The target is the head-tail connector of an unclassified Caudoviricetes virus, or possibly one domain of it.

Target sequence: MWKPIKARQMTTAATLQIPTTQNVQGVRVKSFIDSVNVMCNWAAMGGTEYTQNGIIIVQDTAQIVTWYNPNITSGCRLKRGDGAIYEIIGEPENIEMRNMLMSFKVQRIKGGA

Starting minibinder: DEILVLQANLMNELPPALKGGKSMKVLKNVVRKYKNLMSPKGRKMAKEYMRRAKDMFEDYLSDEEWEELIDEIDQ

Here is the predicted structure of the unmutated complex.
């Protein structure tokens, strides 16, 4: 069953990316800005397979548990140290409404800001 | 909301500092960095937050060492 998480289990470092609009040579461009480091428990959930035109597409998803931070919202991304970028799926949960820990699911995306 | 973010940032810095080998001086410097950004009300909230998180750090720090970090907020 669910066990209280320990700080030792927060082994994955990722950079929180917050959506923003930047002015590039006079043009407003939507992008993401790197914010703070997030230490989290990263539990890979396995891929979801989808076949299109004979090509198997596997989605990379994970369940995340980390320290409660109200700036982490569904519009944000997590960038891992290896450069992989994941978007947040659904609404992050404030675990037991205690403002201690939060949980959310992420899915890998291609490209970035 | 600002106090909750500062608390999260503080907690995010503790595990890496502990993995580099336990140094109370390093850990106290982390706590001091963030308490200096907090109002008196924010410091009170942060102390309570850390008290509630004690068991999450029991594998790294004794109760006495954890309380020592909490006390740093008042220094």
């Amino acid at each position: 069953m669910w066990k209280p998480i320990k700080a030792r289990q927060m082994t994955t470092a990722a950079t929180l990316q917050i959506p923003t609009t930047q002015n590039v040579q006079g043009v407003r461009v939507k992008s993401f800005i790197d914010s703070v480091n997030v230490m989290c428990n990263w539990a890979a959930m396995g891929g979801t397979e989808y076949t299109q035109n004979g090509i198997i597409i596997v989605q990379d998803t994970a369940q995340i548990v980390t320290w409660y931070n109200p700036n982490i919202t569904s519009g944000c991304r997590l960038k891992r140290g290896d450069g992989a970028i994941y978007e947040i799926i659904g609404e992050p949960e404030n675990i037991e409404m205690r403002n201690m820990l939060m949980s959310f699911k992420v899915q890998r995306i291609k490209g970035g800001a | 909301d600002e106090i909750l973010v500062l608390q999260a940032n503080l907690m995010n810095e503790l595990p890496p500092a502990l993995k580099g080998g336990k140094s109370m001086k390093v850990l106290k410097n982390v706590v001091r960095k963030y308490k200096n950004l907090m109002s008196p009300k924010g410091r009170k909230m942060a102390k309570e937050y850390m008290r509630r998180a004690k068991d999450m750090f029991e594998d790294y720090l004794s109760d006495e060492e954890w309380e020592e970090l909490i006390d740093e907020i008042d220094q």

Every structure and binding effect described here is predicted by computation, not measured.

## Variant 1: Positions 8, 49 and 56

What happens on changing the binder's alanine 8 to proline, tyrosine 49 to phenylalanine and methionine 56 to phenylalanine? Ala8, in helix 1, touches target Asn69. In helix 3, Tyr49 hydrogen-bonds to target Met100's backbone, while Met56 contacts target Ala7, Trp67 and Leu101.

Result: The modelled interface deteriorates sharply, leaving no reliable placement for the binder. Proline can disrupt a helix, but the cause is not isolated.

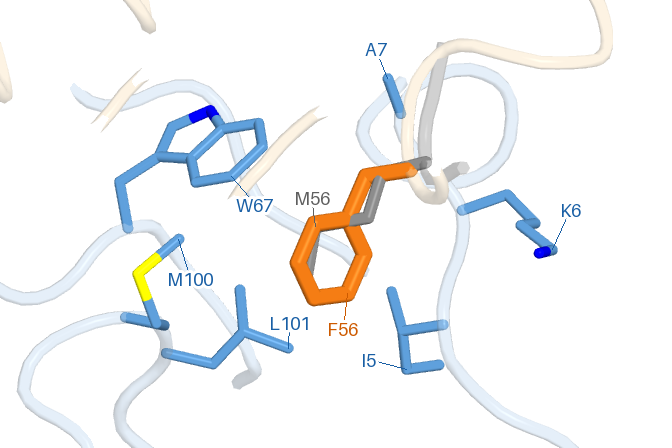
Methionine 56 to phenylalanine near target Ala7, Trp67 and Leu101, with the old side chain gray, the new one orange and target residues blue. Here and below, any dashes link polar atoms that lie close in one sampled model; the discussion ignores those that don't recur across predictions.

## Variant 2: Positions 4 and 60

What about leucine 4 to glutamine with tyrosine 60 to phenylalanine? Leu4 lies against target Tyr68, Pro70 and Asn99, and Tyr60 against target Ala7 and Arg8.

Result: The modelled interface improves, making this the baseline. Gln4 retains Tyr68 and Pro70, Phe60 keeps its partners, and binder Tyr49 reaches target Trp67. The ring at 60 seems to suffice without a hydroxyl, though either replacement could be responsible.

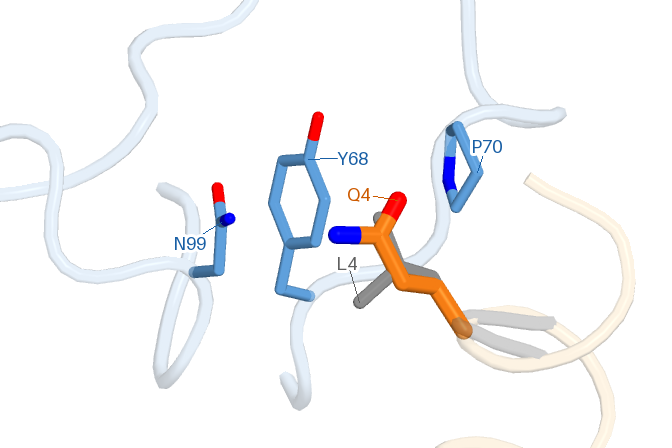
Leucine 4 to glutamine, with target Tyr68, Pro70 and Asn99.

## Variant 3: Positions 5 and 60

How do valine 5 to phenylalanine and phenylalanine 60 to glutamine fare? Val5 rests on target Pro70, and Phe60 on target Ala7 and Arg8.

Result: The modelled interface deteriorates. Phe5 meets target Val36 instead, Gln60 loses Ala7, and binder Asp59 loses its backbone hydrogen bond to Arg8. Both replacements may weaken useful nonpolar packing.

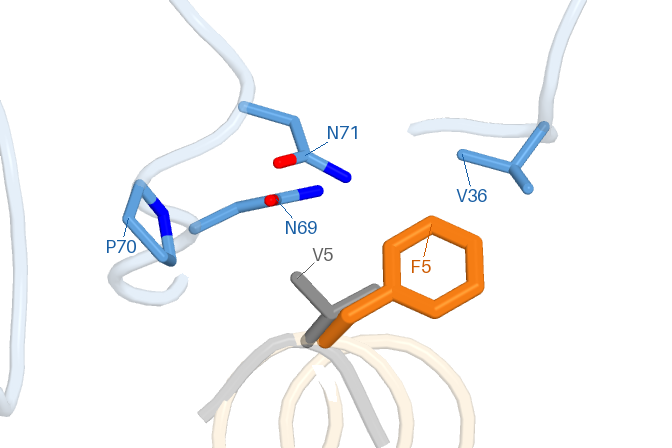
Valine 5 to phenylalanine, with target Val36 and Pro70.

## Variant 4: Positions 1, 44 and 49

What follows from aspartate 1 to serine, lysine 44 to arginine and tyrosine 49 to histidine? Asp1 grazes target Pro70, Lys44 has no lasting target contact, and Tyr49 touches target Trp67 and Met100, hydrogen-bonding to the latter's backbone.

Result: All three enter the baseline, as the modelled interface improves. Ser1 and Arg44 remain peripheral. His49 keeps only the Met100 packing, but binder Ala53 and Met56 now touch Met100 too, perhaps because the smaller ring makes room.

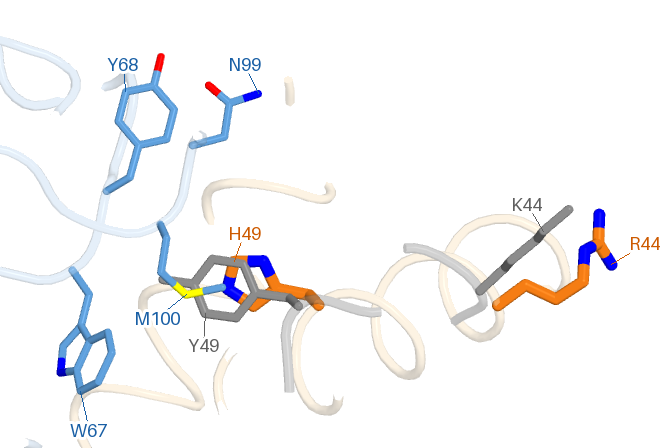
Tyrosine 49 to histidine and lysine 44 to arginine, with target Trp67 and Met100.

## Variant 5: Positions 4, 5 and 12

What do glutamine 4 to lysine, valine 5 to alanine and asparagine 12 to arginine do? Gln4 and Val5 touch target Pro70. Asn12 lies along a target strand, packing on Val38 and Met39 and hydrogen-bonding to the Asn37 and Met39 backbones.

Result: The modelled interface deteriorates so badly that no dependable pose emerges. Arginine may be too long for this snug site, though the other replacements could contribute.

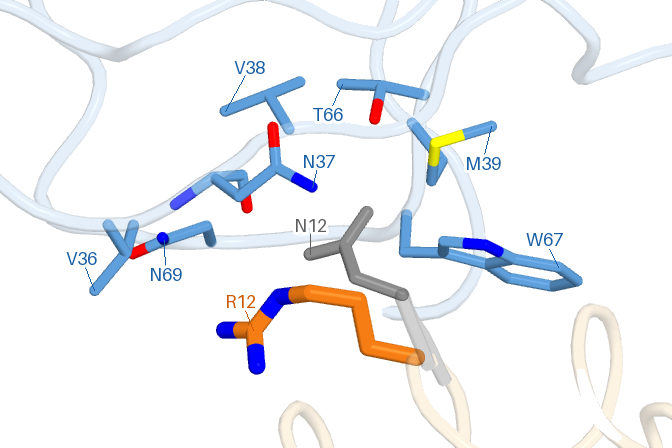
Asparagine 12 to arginine, with target Asn37, Val38 and Met39.

## Variant 6: Positions 52 and 58

What comes of arginine 52 to asparagine and glutamate 58 to glutamine? Arg52 touches target Met100 and hydrogen-bonds to target Arg98's backbone. Glu58 forms a salt bridge with target Lys6.

Result: The modelled interface holds about level, and the baseline stays. Asn52 only brushes Met100, and Gln58 hardly reaches Lys6. The lost polar bonds may be worth little, as is common where water competes for them.

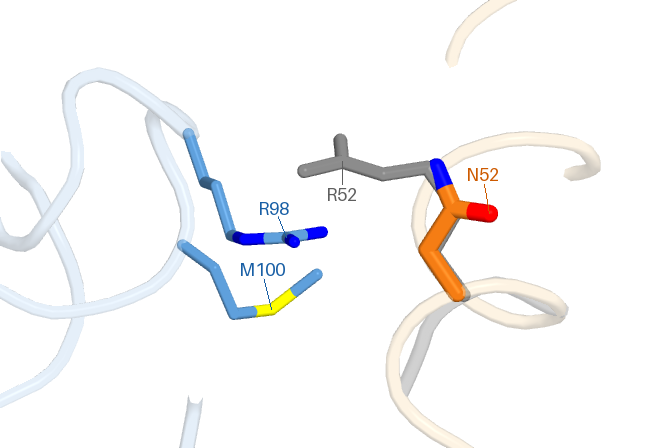
Arginine 52 to asparagine, with target Arg98 and Met100.

## Variant 7: Positions 49, 60 and 66

What if we change histidine 49, phenylalanine 60 and tryptophan 66 to tyrosine? His49 touches target Met100 and Phe60 target Ala7 and Arg8. Trp66, in helix 4, makes no consistent target contact.

Result: The modelled interface deteriorates. Tyr49 regains its hydrogen bond and Trp67 contact, but binder Ala53 and Met56 lose Met100. Tyr60 keeps the same partners and Tyr66 gains none. The lost packing may matter, as may effects on the binder's own fold.

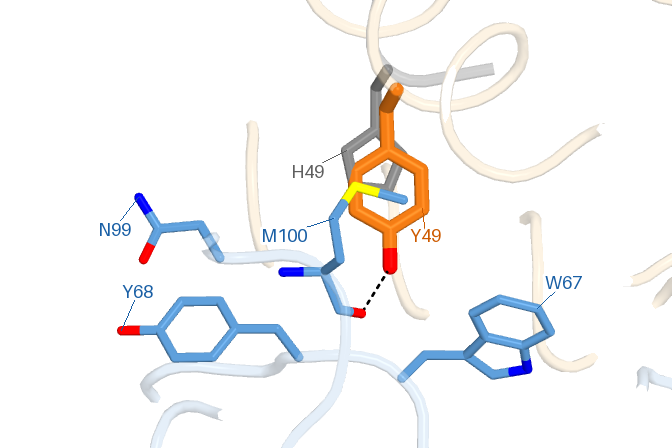
Histidine 49 to tyrosine, with target Trp67 and Met100.

## Variant 8: Positions 12, 52 and 58

How does the design take asparagine 12 to histidine, arginine 52 to glutamine and glutamate 58 to serine? Asn12 bonds to the target's Asn37 and Met39 backbones, Arg52 to its Arg98 backbone, and Glu58 to its Lys6.

Result: A steep deterioration of the modelled interface follows. His12 keeps the Met39 bond and touches target Trp67, but loses Asn37. Gln52 skims target Met100, and Ser58 hydrogen-bonds to Lys6. Since 52 and 58 tolerated other replacements, the bulkier His12 is the likeliest cause.

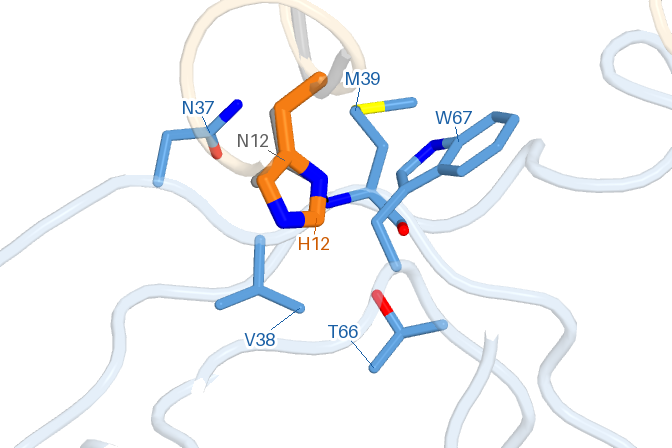
Asparagine 12 to histidine, with target Asn37, Met39 and Trp67.

## Variant 9: Positions 15 and 19

Where do proline 15 to threonine and lysine 19 to leucine lead? In helix 1, Pro15 contacts target Ala7 and Met10, while Lys19 just grazes target Thr11.

Result: The modelled interface improves, and both join the baseline. Thr15 packs against target Met39 and hydrogen-bonds to target Trp67, while Leu19 settles on target Arg8 and Thr11. These gains apparently outweigh the hydrogen bonds lost from binder Met11 to Trp67 and from binder Asn12 to target Asn37.

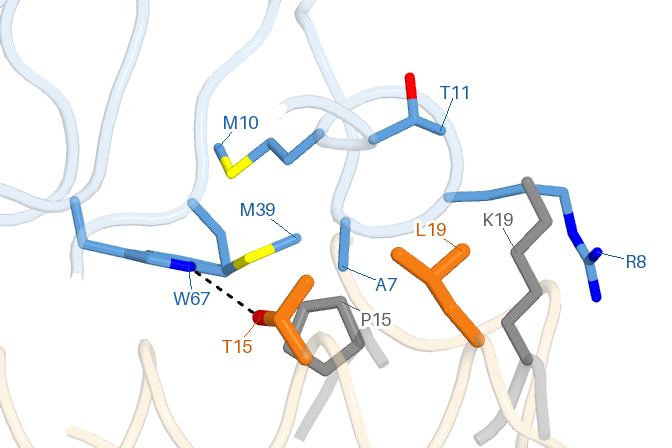
Proline 15 to threonine and lysine 19 to leucine, with target Arg8, Thr11, Met39 and Trp67.

## Variant 10: Positions 4, 15 and 16

What is the effect of glutamine 4 to methionine, threonine 15 to isoleucine and proline 16 to alanine? Gln4 touches target Pro70. Thr15 and Pro16 touch target Met39, and Thr15 bonds to target Trp67.

Result: The modelled interface is essentially unchanged, so none is kept. Met4 adds target Tyr68 and Asn99, and Ala16 retains Met39. Ile15 packs against target Ala7, Met10, Met39 and Trp67, possibly compensating for the missing hydrogen bond.

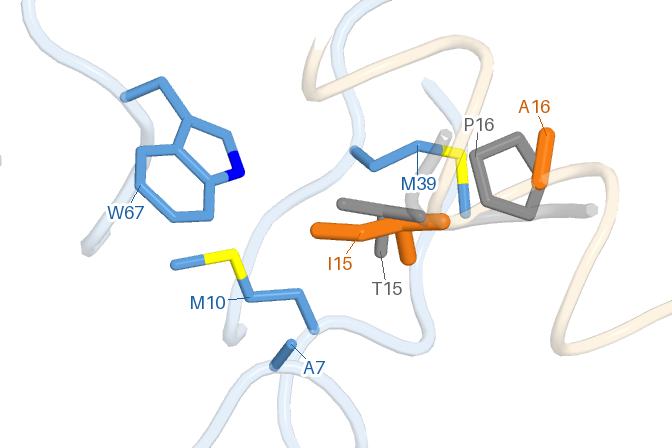
Threonine 15 to isoleucine and proline 16 to alanine, with target Ala7, Met10, Met39 and Trp67.

## Variant 11: Positions 53 and 55

What about alanine 53 to asparagine plus aspartate 55 to leucine? Ala53 sits against target Met100, and Asp55 scarcely touches target Lys6.

Result: Little changes in the modelled interface overall, and the baseline stands. Both new residues make only glancing contacts, and binder His49 and Arg52 lose Met100. Arg52 also stops crowding the like-charged target Arg98, which might offset that loss.

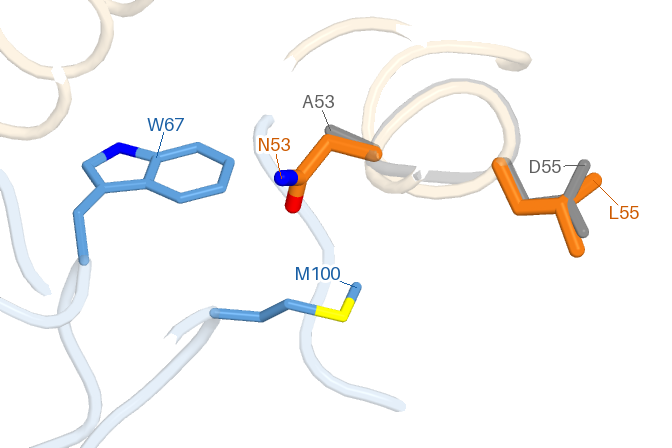
Alanine 53 to asparagine and aspartate 55 to leucine, with target Trp67 and Met100.

## Variant 12: Positions 11, 15 and 57

How do methionine 11 to tryptophan, threonine 15 to alanine and phenylalanine 57 to glutamine play out? All three old residues contact target Trp67. Thr15 also touches target Met39, and Phe57 target Ala7.

Result: The modelled interface deteriorates greatly. Trp11 and Ala15 still touch Trp67, but Ala15 has neither the hydrogen bond nor Met39, and Gln57 loses steady contact altogether. Thinning the hydrophobic cover around Trp67 is a plausible cause.

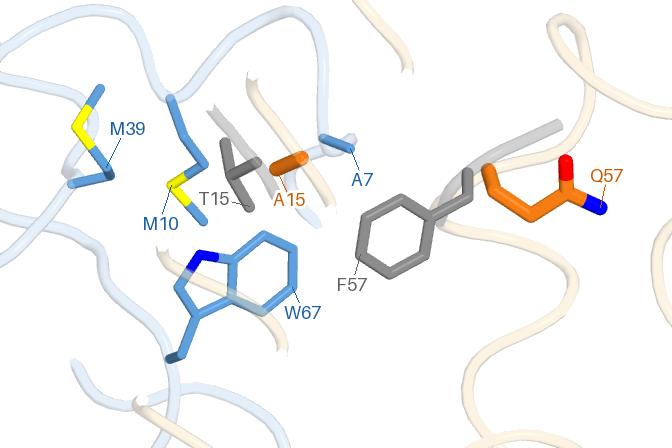
Threonine 15 to alanine and phenylalanine 57 to glutamine, with target Ala7, Met39 and Trp67.

## Variant 13: Positions 17 and 49

What happens with alanine 17 to leucine and histidine 49 to tyrosine? Ala17 has no regular target partner, and His49 touches target Met100.

Result: The modelled interface stays about the same, as does the baseline. Leu17 finds no partner, and Tyr49 packs on Met100 without displacing its neighbours. Tyrosine alone therefore seems unlikely to explain variant 7.

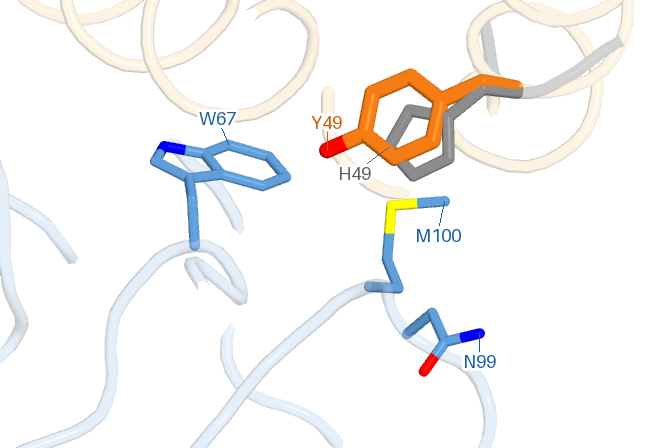
Histidine 49 to tyrosine, with target Trp67, Asn99 and Met100.

## Variant 14: Positions 1 and 19

What do serine 1 to aspartate and leucine 19 to valine bring? Ser1 brushes target Pro70, while Leu19 rests on target Arg8 and Thr11.

Result: This pair makes the modelled interface deteriorate. Asp1 has no stable contact, Val19 only skims target Ala7 and Arg8, and binder Asp59 loses its backbone bond to Arg8. Valine may be too short to pack here.

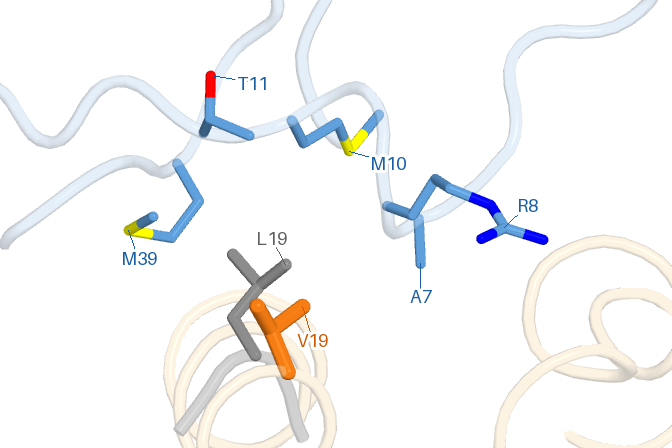
Leucine 19 to valine, with target Ala7, Arg8 and Thr11.

## Variant 15: Positions 9 and 19

How about asparagine 9 to glutamine with leucine 19 to arginine? Asn9 lightly touches target Val36 and Asn69, and Leu19 contacts target Arg8 and Thr11.

Result: The modelled interface shows no clear change, and neither is adopted. Gln9 packs against Val36. Arg19 keeps both partners and hydrogen-bonds to Arg8's backbone, suggesting that reach matters here, although the original lysine, also long, packed poorly.

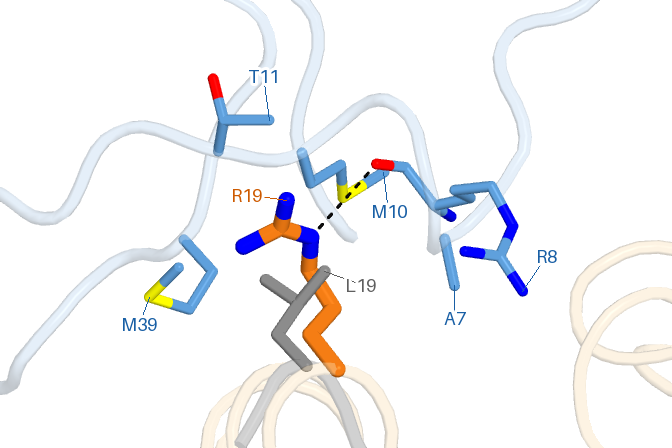
Leucine 19 to arginine, with target Arg8 and Thr11.

## Variant 16: Positions 8, 11 and 12

What follows from alanine 8 to valine, methionine 11 to threonine and asparagine 12 to aspartate? Ala8 touches target Asn69 and Met11 target Trp67. Asn12 touches target Val38 and bonds to target Met39's backbone.

Result: The modelled interface deteriorates severely. Val8 adds target Trp67 and Tyr68, Thr11 keeps Trp67, and Asp12 keeps the Met39 bond, though binder Val5 loses target Pro70. The contacts hardly explain this, but burying aspartate's charge or adding helix-disfavoring branched residues could be costly.

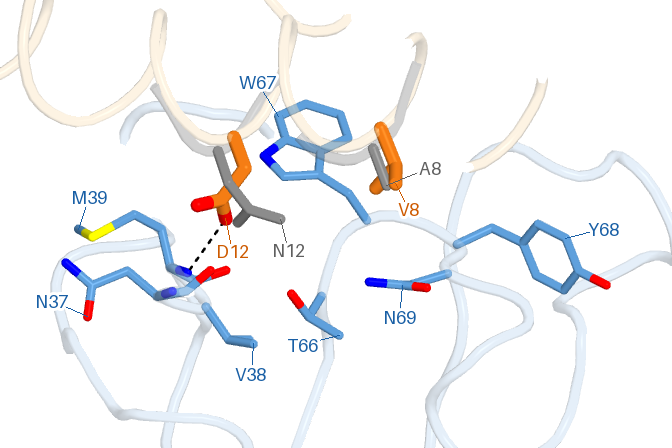
Asparagine 12 to aspartate and alanine 8 to valine, with target Val38, Met39, Trp67 and Asn69.

## What this target wants

Variant 9 is the best design overall, with a modelled interface far better than the starting one. It carries Ser1, Gln4, Thr15, Leu19, Arg44, His49 and Phe60.

Final sequence: SEIQVLQANLMNELTPALLGGKSMKVLKNVVRKYKNLMSPKGRRMAKEHMRRAKDMFEDFLSDEEWEELIDEIDQ

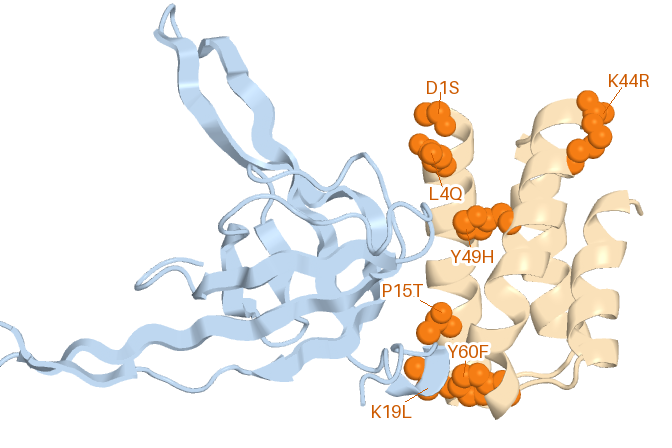
The whole final complex, with the target pale blue, the binder pale orange and side chains that differ from the start as orange spheres.

Replacements always came in groups, so individual preferences are inferences. The predictions favor hydrophobic cover for target Trp67 from binder Met11, Met56 and Phe57. Along helix 1, they favor compact Val5 and Ala8 beside target Pro70 and Asn69, and a small, neutral Asn12 bonding to target Met39's backbone. Binder position 15 suits threonine or isoleucine, while 19 suits leucine or arginine reaching target Arg8 and Thr11.

On helix 3, the predictions favor phenylalanine at 60 against target Ala7 and Arg8, and accept histidine or tyrosine at 49 against target Met100. The charges at binder positions 52 and 58 appear dispensable.

They argue against shortening 19 to valine or trading the rings at 57 and 60 for glutamine. Above all, avoid disturbing binder positions 8, 11 and 12: every variant that changes one of them has a far worse modelled interface.